Designing a minibinder against a halobacterial output domain

The target is a halobacterial output domain-containing protein from Halobacteria.

Target sequence: MSELQVDLRAAFEDEGYDVDDVTVNRDQVRIVLLAEGESASDLEAVTYGVVDEDDVLTMNVTTESVDGQGLSTVVTFRHRG

Starting binder: ESEKEKAERAARRFSEATGVEVAEVYTAEEALEIVKDVSLLPPEDREIFLKYRDRVRELIEKVLREGVLSALLFWKEGGKWRLAIRQYSAN

The two are predicted to dock like this:
Amino acid sequence: MSELQVDLRAAFEDEGYDVDDVTVNRDQVRIVLLAEGESASDLEAVTYGVVDEDDVLTMNVTTESVDGQGLSTVVTFRHRG
Amino acid sequence: ESEKEKAERAARRFSEATGVEVAEVYTAEEALEIVKDVSLLPPEDREIFLKYRDRVRELIEKVLREGVLSALLFWKEGGKWRLAIRQYSAN
Repeated sequence: MSELQVDLRAAFEDEGYDVDDVTVNRDQVRIVLLAEGESASDLEAVTYGVVDEDDVLTMNVTTESVDGQGLSTVVTFRHRG
Repeated sequence: ESEKEKAERAARRFSEATGVEVAEVYTAEEALEIVKDVSLLPPEDREIFLKYRDRVRELIEKVLREGVLSALLFWKEGGKWRLAIRQYSAN
């Protein structure tokens, strides 16, 4: 588990979110929360507490179908460097 | 720029972040119409949509009430259809 994965999980858990998974594949980061309909701005703020906004490309917040879980809130972005 | 064009740009940004190819994009207002009449979807999207219809309705109603820009996205991944509601900024 990378330092980024540990830091992101901790940040979301510290804010009270139930984190199902944090994955990093090359520069793609995906954070899955066991919750529906969370505010994109709130989740973006948590993320930017861990990573520099200047290093984040293509930030997305979705509520999506996830195998075995129903609908979950997902934060995805590409991380430079 | 139209609301549909904004939703399409949001879908492209989702594809860039995730690596998936989005098959269908709908605005939040179009999604409300689809909640009322599922036949507005292509047949291949209906099964996954009906599974989550009530939850999709609740979220779409919420984002419209709050003035949050959102799009309903469909894609196929690993032989299965998926859906998501993406919140985005006007930029």

Every structure here, and every rise, fall or lack of change in binding, is computed rather than measured.

If you make L83Y in this binder, predicted binding goes down sharply. Binder Leu83, in the third strand, pairs its backbone with target Ser65. With tyrosine, the complex cannot be modelled reliably. The larger ring may disturb that pairing, though no contacts are available to confirm it. The starting design remains the parent.

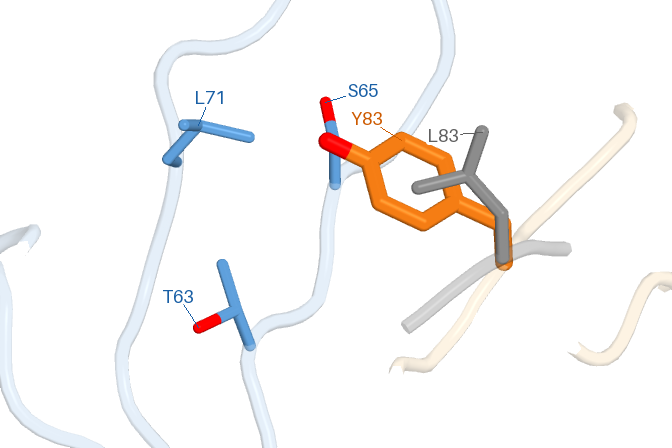
L83Y near target Thr63, Ser65 and Leu71, with the old side chain gray, the new one orange and target residues blue. Here and below, any dashes link polar atoms that lie close in one sampled model; the text counts only contacts that most of the models share.

When you put F14Y+Y52Q+R86Y into the binder, predicted affinity rises. Tyr14, in the first helix, keeps the phenylalanine's contact with target Thr62, leaves Asn60 and hydrogen bonds to Glu64. Tyr86, in the third strand, preserves the arginine's contacts with target Asn60 and Thr62 but not its bond to Met59. Gln52, in the third helix, still touches target Gly70 and Leu71 but loses Ser65. The tyrosines plausibly suit this polar strand by combining a flat ring with a hydroxyl, although their shares of the gain cannot be separated here. This candidate becomes the parent.

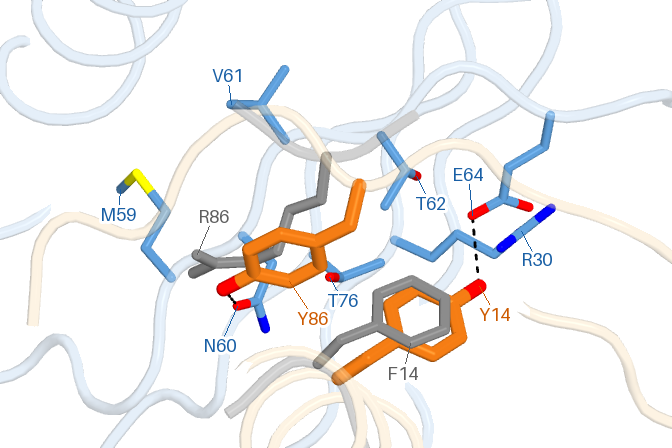
R86Y and F14Y near target Asn60, Thr62 and Glu64.

For I85V, predicted binding improves relative to the parent. Either residue pairs its backbone with target Thr63, and binder Arg82 now regains a hydrogen bond to the backbone of target Ser65. Valine is smaller but equally at home in a strand, so it may let the chains settle together better. The replacement is carried forward.

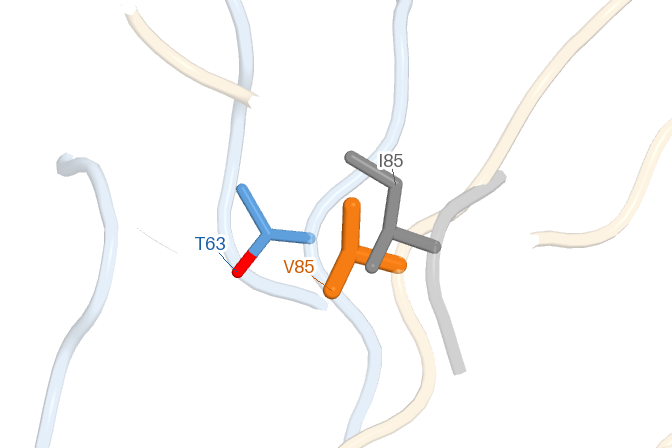
I85V beside target Thr63.

If you make A17D+Y88W, predicted binding stays about the same. Ala17, in the first helix, rests against target Thr58, Thr76 and Phe77, whereas aspartate only grazes Asn60. Trp88, like the tyrosine before it, makes only glancing contact. The first helix loses ground while the third gains contacts with target Gly37 and Gly70, perhaps balancing out. The parent is kept.

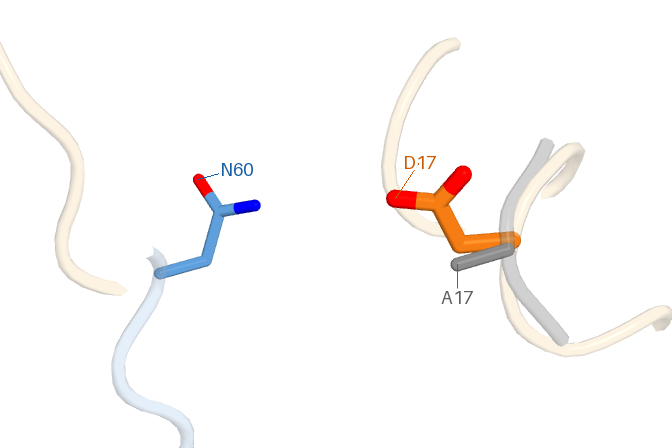
A17D near target Asn60, with the old binder overlaid on the new pose.

When you put Y14F into the binder, predicted affinity falls steeply. The ring still lies against target Thr62 and touches Glu64, but it can no longer hydrogen bond to that glutamate. Since only a hydroxyl is removed, this is good evidence that the bond matters in this parent. Tyr14 stays.

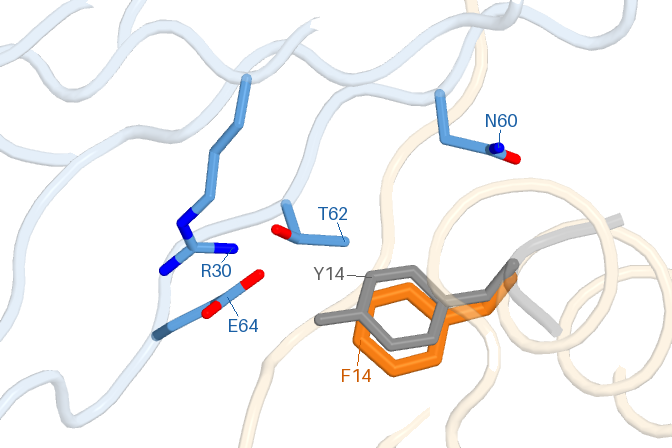
Y14F near target Asn60, Thr62 and Glu64.

With A17E+R55S+Y86T, predicted binding deteriorates greatly relative to the parent. Glu17 loses alanine's close fit against the target. Ser55, in the third helix, cannot keep arginine's salt bridge to target Glu36, and Thr86 retains target Thr62 but loses Asn60. Any of these losses could contribute, and none is carried forward.

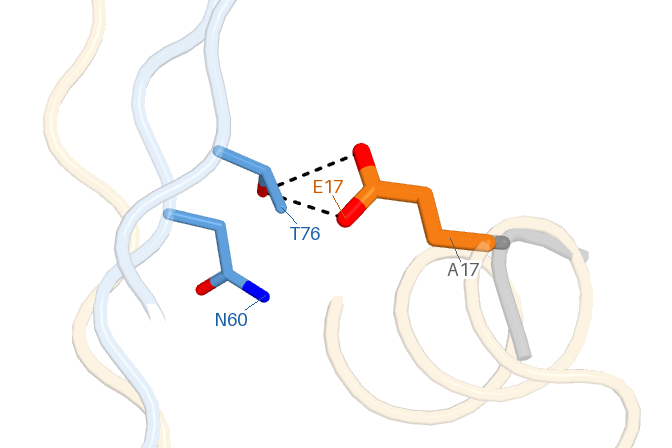
A17E near target Asn60 and Thr76, with the old binder overlaid on the new pose.

If you make R55Y, predicted binding drops a long way, and no dependable arrangement of the complex emerges. Binder Arg55 lies against target Glu36 and pairs with its charge. Tyrosine is neutral and less flexible, so this acidic loop probably prefers a long, positive side chain. The parent stands.

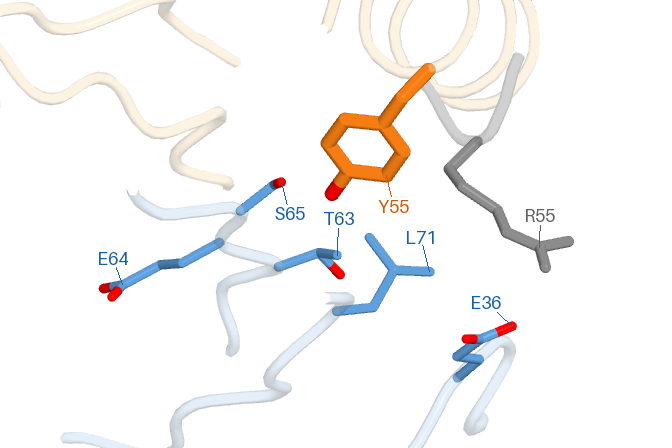
R55Y near target Glu36, Thr63 and Leu71.

When you put R82S+A90K into the binder, predicted affinity falls. Ser82 escapes arginine's unfavorable closeness to target Arg30, and trades a bond to Ser65 for contacts with Val66 and Asp67. Lys90, in the binder's tail, replaces a backbone bond to target Glu44 with a salt bridge to Glu53 and backbone pairing with Met59. However, binder Arg13 and Glu16 lose their backbone bonds to the target, which may outweigh these gains. The candidate is set aside.

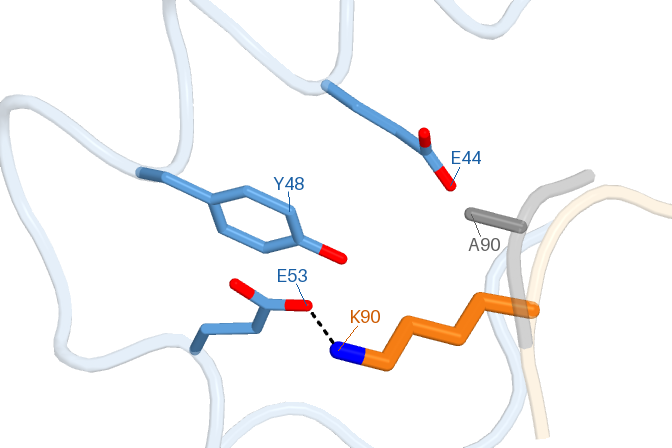
A90K near target Glu44, Tyr48 and Glu53.

For E16D+N91Q, predicted binding is essentially unchanged from the parent. Asp16, in the first helix, hydrogen bonds to target Thr58 in place of glutamate's contacts with Thr58 and Arg78. Residue 91, at the binder's end, only brushes the target either way. Both replacements preserve the side chain's chemistry, which may explain the tolerance. Neither is adopted.

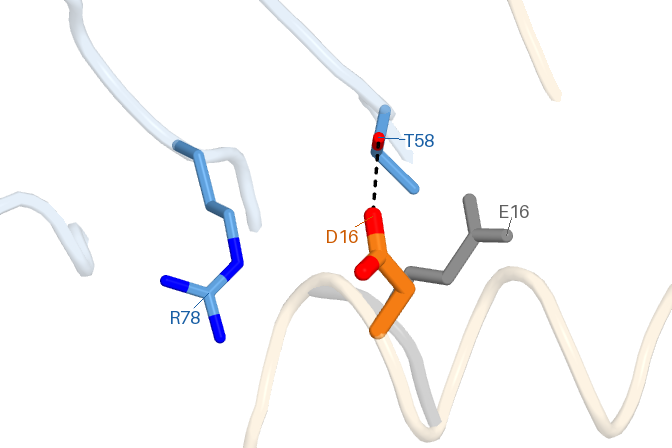
E16D near target Thr58 and Arg78.

If you make T18S+Q52M+A84L, predicted binding goes down sharply, leaving no trustworthy model of the complex. In the parent, Thr18 touches target Thr76, Gln52 touches Leu71, and Ala84 sits against Thr62 and Glu64. Leucine might crowd the paired strands at position 84, but the other replacements could also be responsible. The parent is retained.

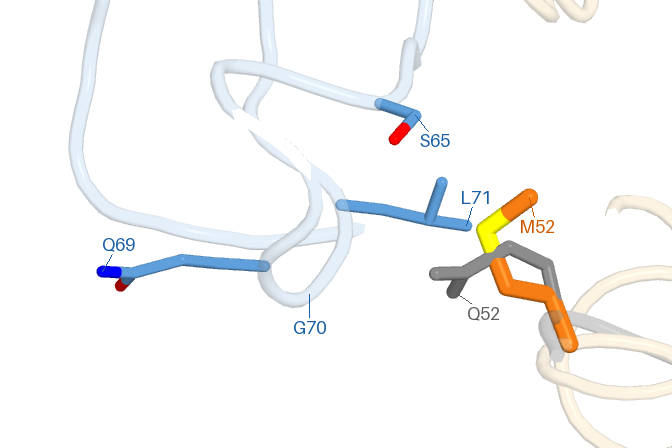
Q52M near target Ser65, Gly70 and Leu71, overlaid on the earlier design's pose.

When you put R13N+Y14H into the binder, predicted affinity falls heavily. Asn13 still touches target Thr58 but loses arginine's hydrogen bonds with Met59 and Asn60. His14 loses target Thr62 and scarcely reaches Glu64. Both side chains are shorter, and neighboring binder residues also lose contacts, suggesting a loosened first helix. Neither is kept.

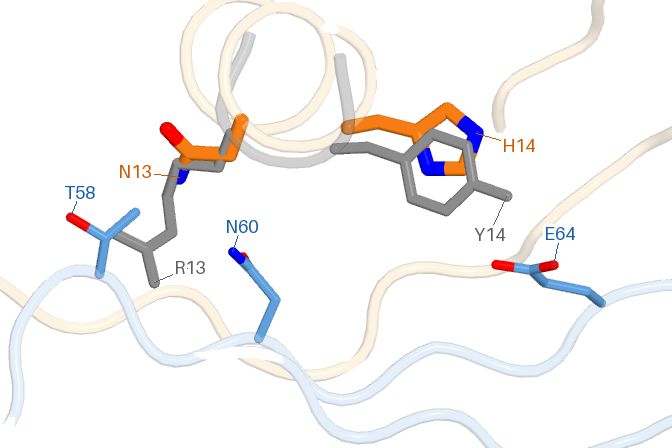
R13N and Y14H near target Thr58, Asn60 and Glu64, with the old binder overlaid on the new pose.

With Q52Y+S89P, predicted binding improves over the parent. Restoring the original Tyr52 extends contact from target Leu71 to Ser65 and Gly70, a patch that a broad ring can cover. Pro89 gives up serine's hydrogen bond to the backbone of target Met59, though it might stiffen the end of the binder's third strand. The credit cannot be divided, and both enter the new parent.

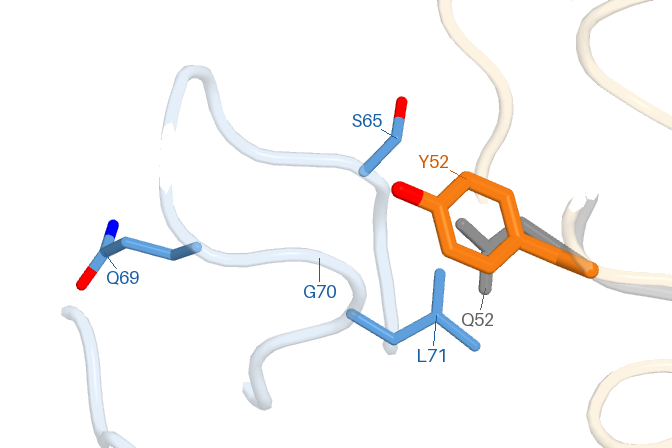
Q52Y near target Ser65, Gly70 and Leu71.

If you make L69H+A90P, predicted binding goes down. Neither position, in the second strand or the tail, steadily touches the target before or after. Yet the binder shifts, with Arg13 losing its bonds to target Met59 and Asn60, and Ala17 leaving Thr76. The effect is presumably indirect, and the parent stays.

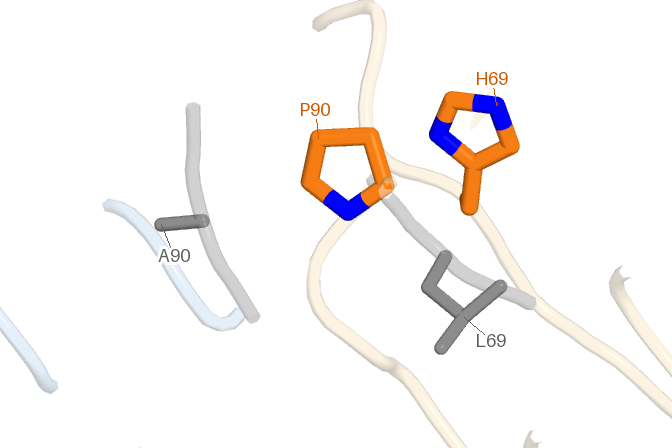
A90P and L69H, with the old binder overlaid on the new pose and no target residue close enough to draw.

When you put R13Q+L83N into the binder, predicted affinity plunges, and the binder cannot be placed with confidence. Gln13 lacks the reach and charge of the arginine that bonds to target Met59. Asn83 puts a polar residue that favors strands less than leucine opposite target Ser65. Either could be costly, and both are discarded.

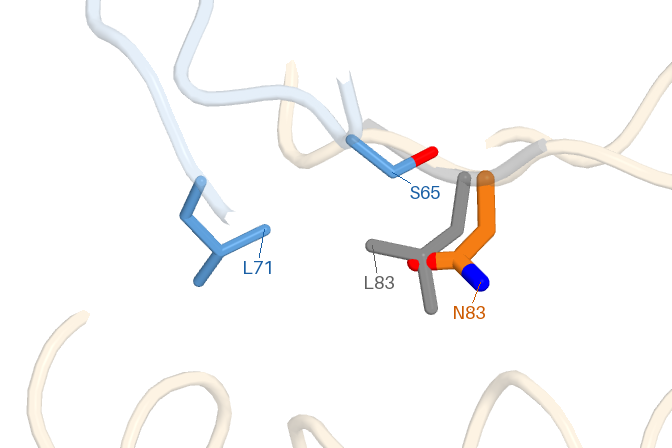
L83N near target Ser65 and Leu71, overlaid on the earlier design's pose.

For E16F+A84S+Q87L, predicted binding deteriorates relative to the parent. Phe16 makes fuller contact with target Thr58 and Arg78 than glutamate does, and Ser84 keeps target Thr62 while adding a hydrogen bond to Glu64. Leu87 preserves backbone pairing with target Val61 but loses glutamine's bonds to Glu38 and Thr63. That loss is a plausible cause, though it is not tested alone. The parent is unchanged.

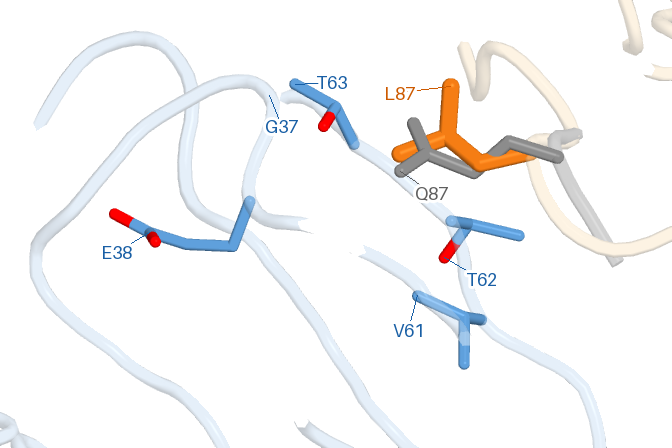
Q87L near target Glu38, Val61 and Thr63.

If you make V63N, predicted binding goes down. Neither residue at this third-helix position steadily contacts the target, yet binder Arg13 and Ala17 again lose contacts. Asparagine may weaken the binder's own packing, but the interface offers no direct explanation. Val63 is retained.

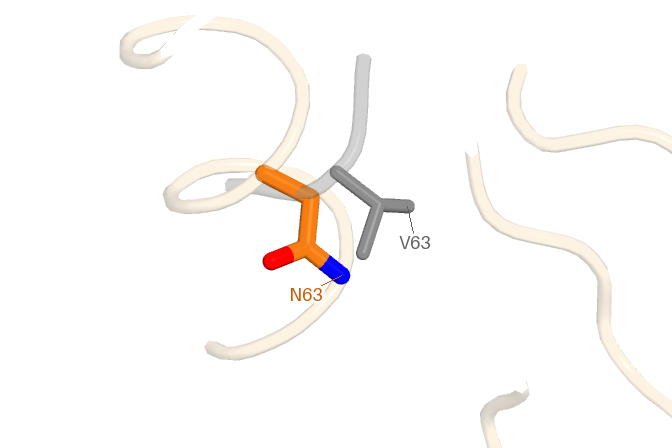
V63N, with no target residue close enough to draw.

When you put G19L+L59K+V85Y into the binder, predicted affinity falls steeply and no reliable complex forms in the model. In the parent, loop residue Gly19 skims target Gln28, while Leu59 and the backbone of Val85 meet target Thr63. Added bulk or charge could disrupt this fit, with no single replacement identifiable as the cause. None is adopted.

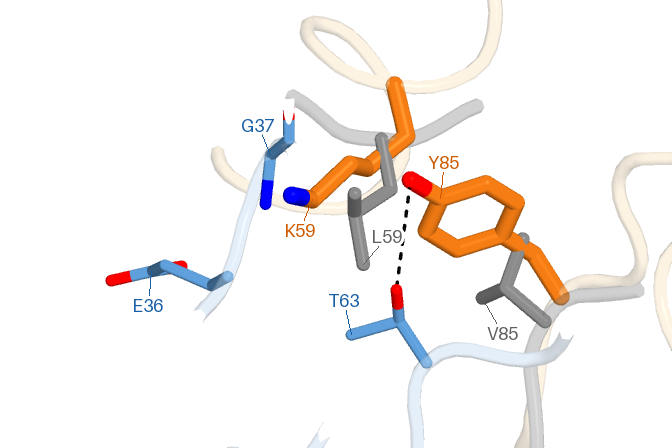
V85Y and L59K near target Glu36, Gly37 and Thr63.

With L83K+A84R+V85L, predicted binding deteriorates greatly relative to the parent, and the binder's placement is uncertain. The parent's three residues run along target Thr62 through Ser65. Although positive charges might seem to suit target Glu64, long side chains may crowd the strand pairing, and target Arg30 could repel them. The parent is kept.

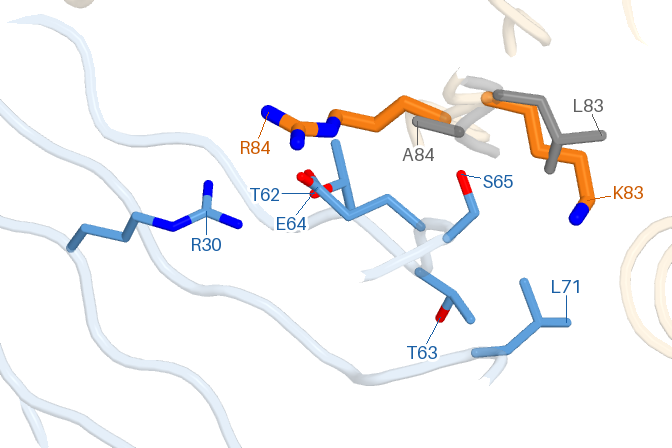
A84R and L83K near target Arg30, Glu64 and Ser65, overlaid on the earlier design's pose.

The best design overall is the candidate from Q52Y+S89P. It differs from the start by F14Y+I85V+R86Y+S89P and is predicted to bind far better, with a confidently modelled interface.

Final binder: ESEKEKAERAARRYSEATGVEVAEVYTAEEALEIVKDVSLLPPEDREIFLKYRDRVRELIEKVLREGVLSALLFWKEGGKWRLAVYQYPAN

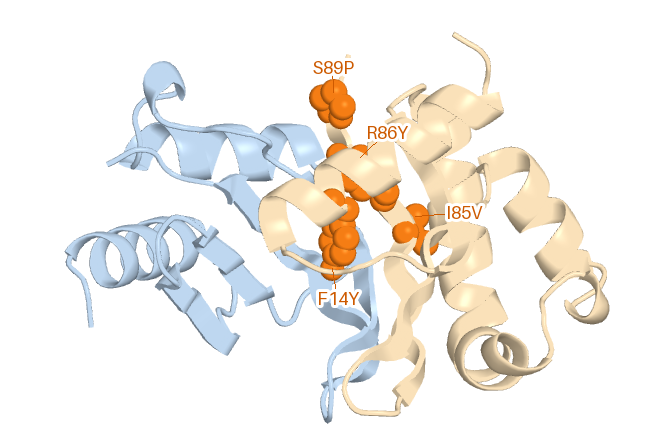
The final complex, with the target pale blue, the binder pale orange and side chains that differ from the start as orange spheres.

The predictions favor a binder strand whose positions 83, 85 and 87 pair with the backbone of target Ser65, Thr63 and Val61. Along it, they favor leucine at 83, a small residue at 84, valine over isoleucine at 85, tyrosine at 86 against target Asn60 and Thr62, and a hydrogen-bonding glutamine at 87. The preferences at 84, 86 and 87 rest only on combined replacements.

Around that strand, the clearest predicted needs are binder Tyr14, whose hydroxyl reaches target Glu64, and Arg55, whose charge meets target Glu36. Binder Arg13 beside target Met59 and Tyr52 over target Gly70 and Leu71 are also favored, on less direct evidence. The predictions argue against adding bulk or charge at positions 83 to 85, loosening the first helix, and assuming that a residue away from the interface, such as binder Val63, is free to change.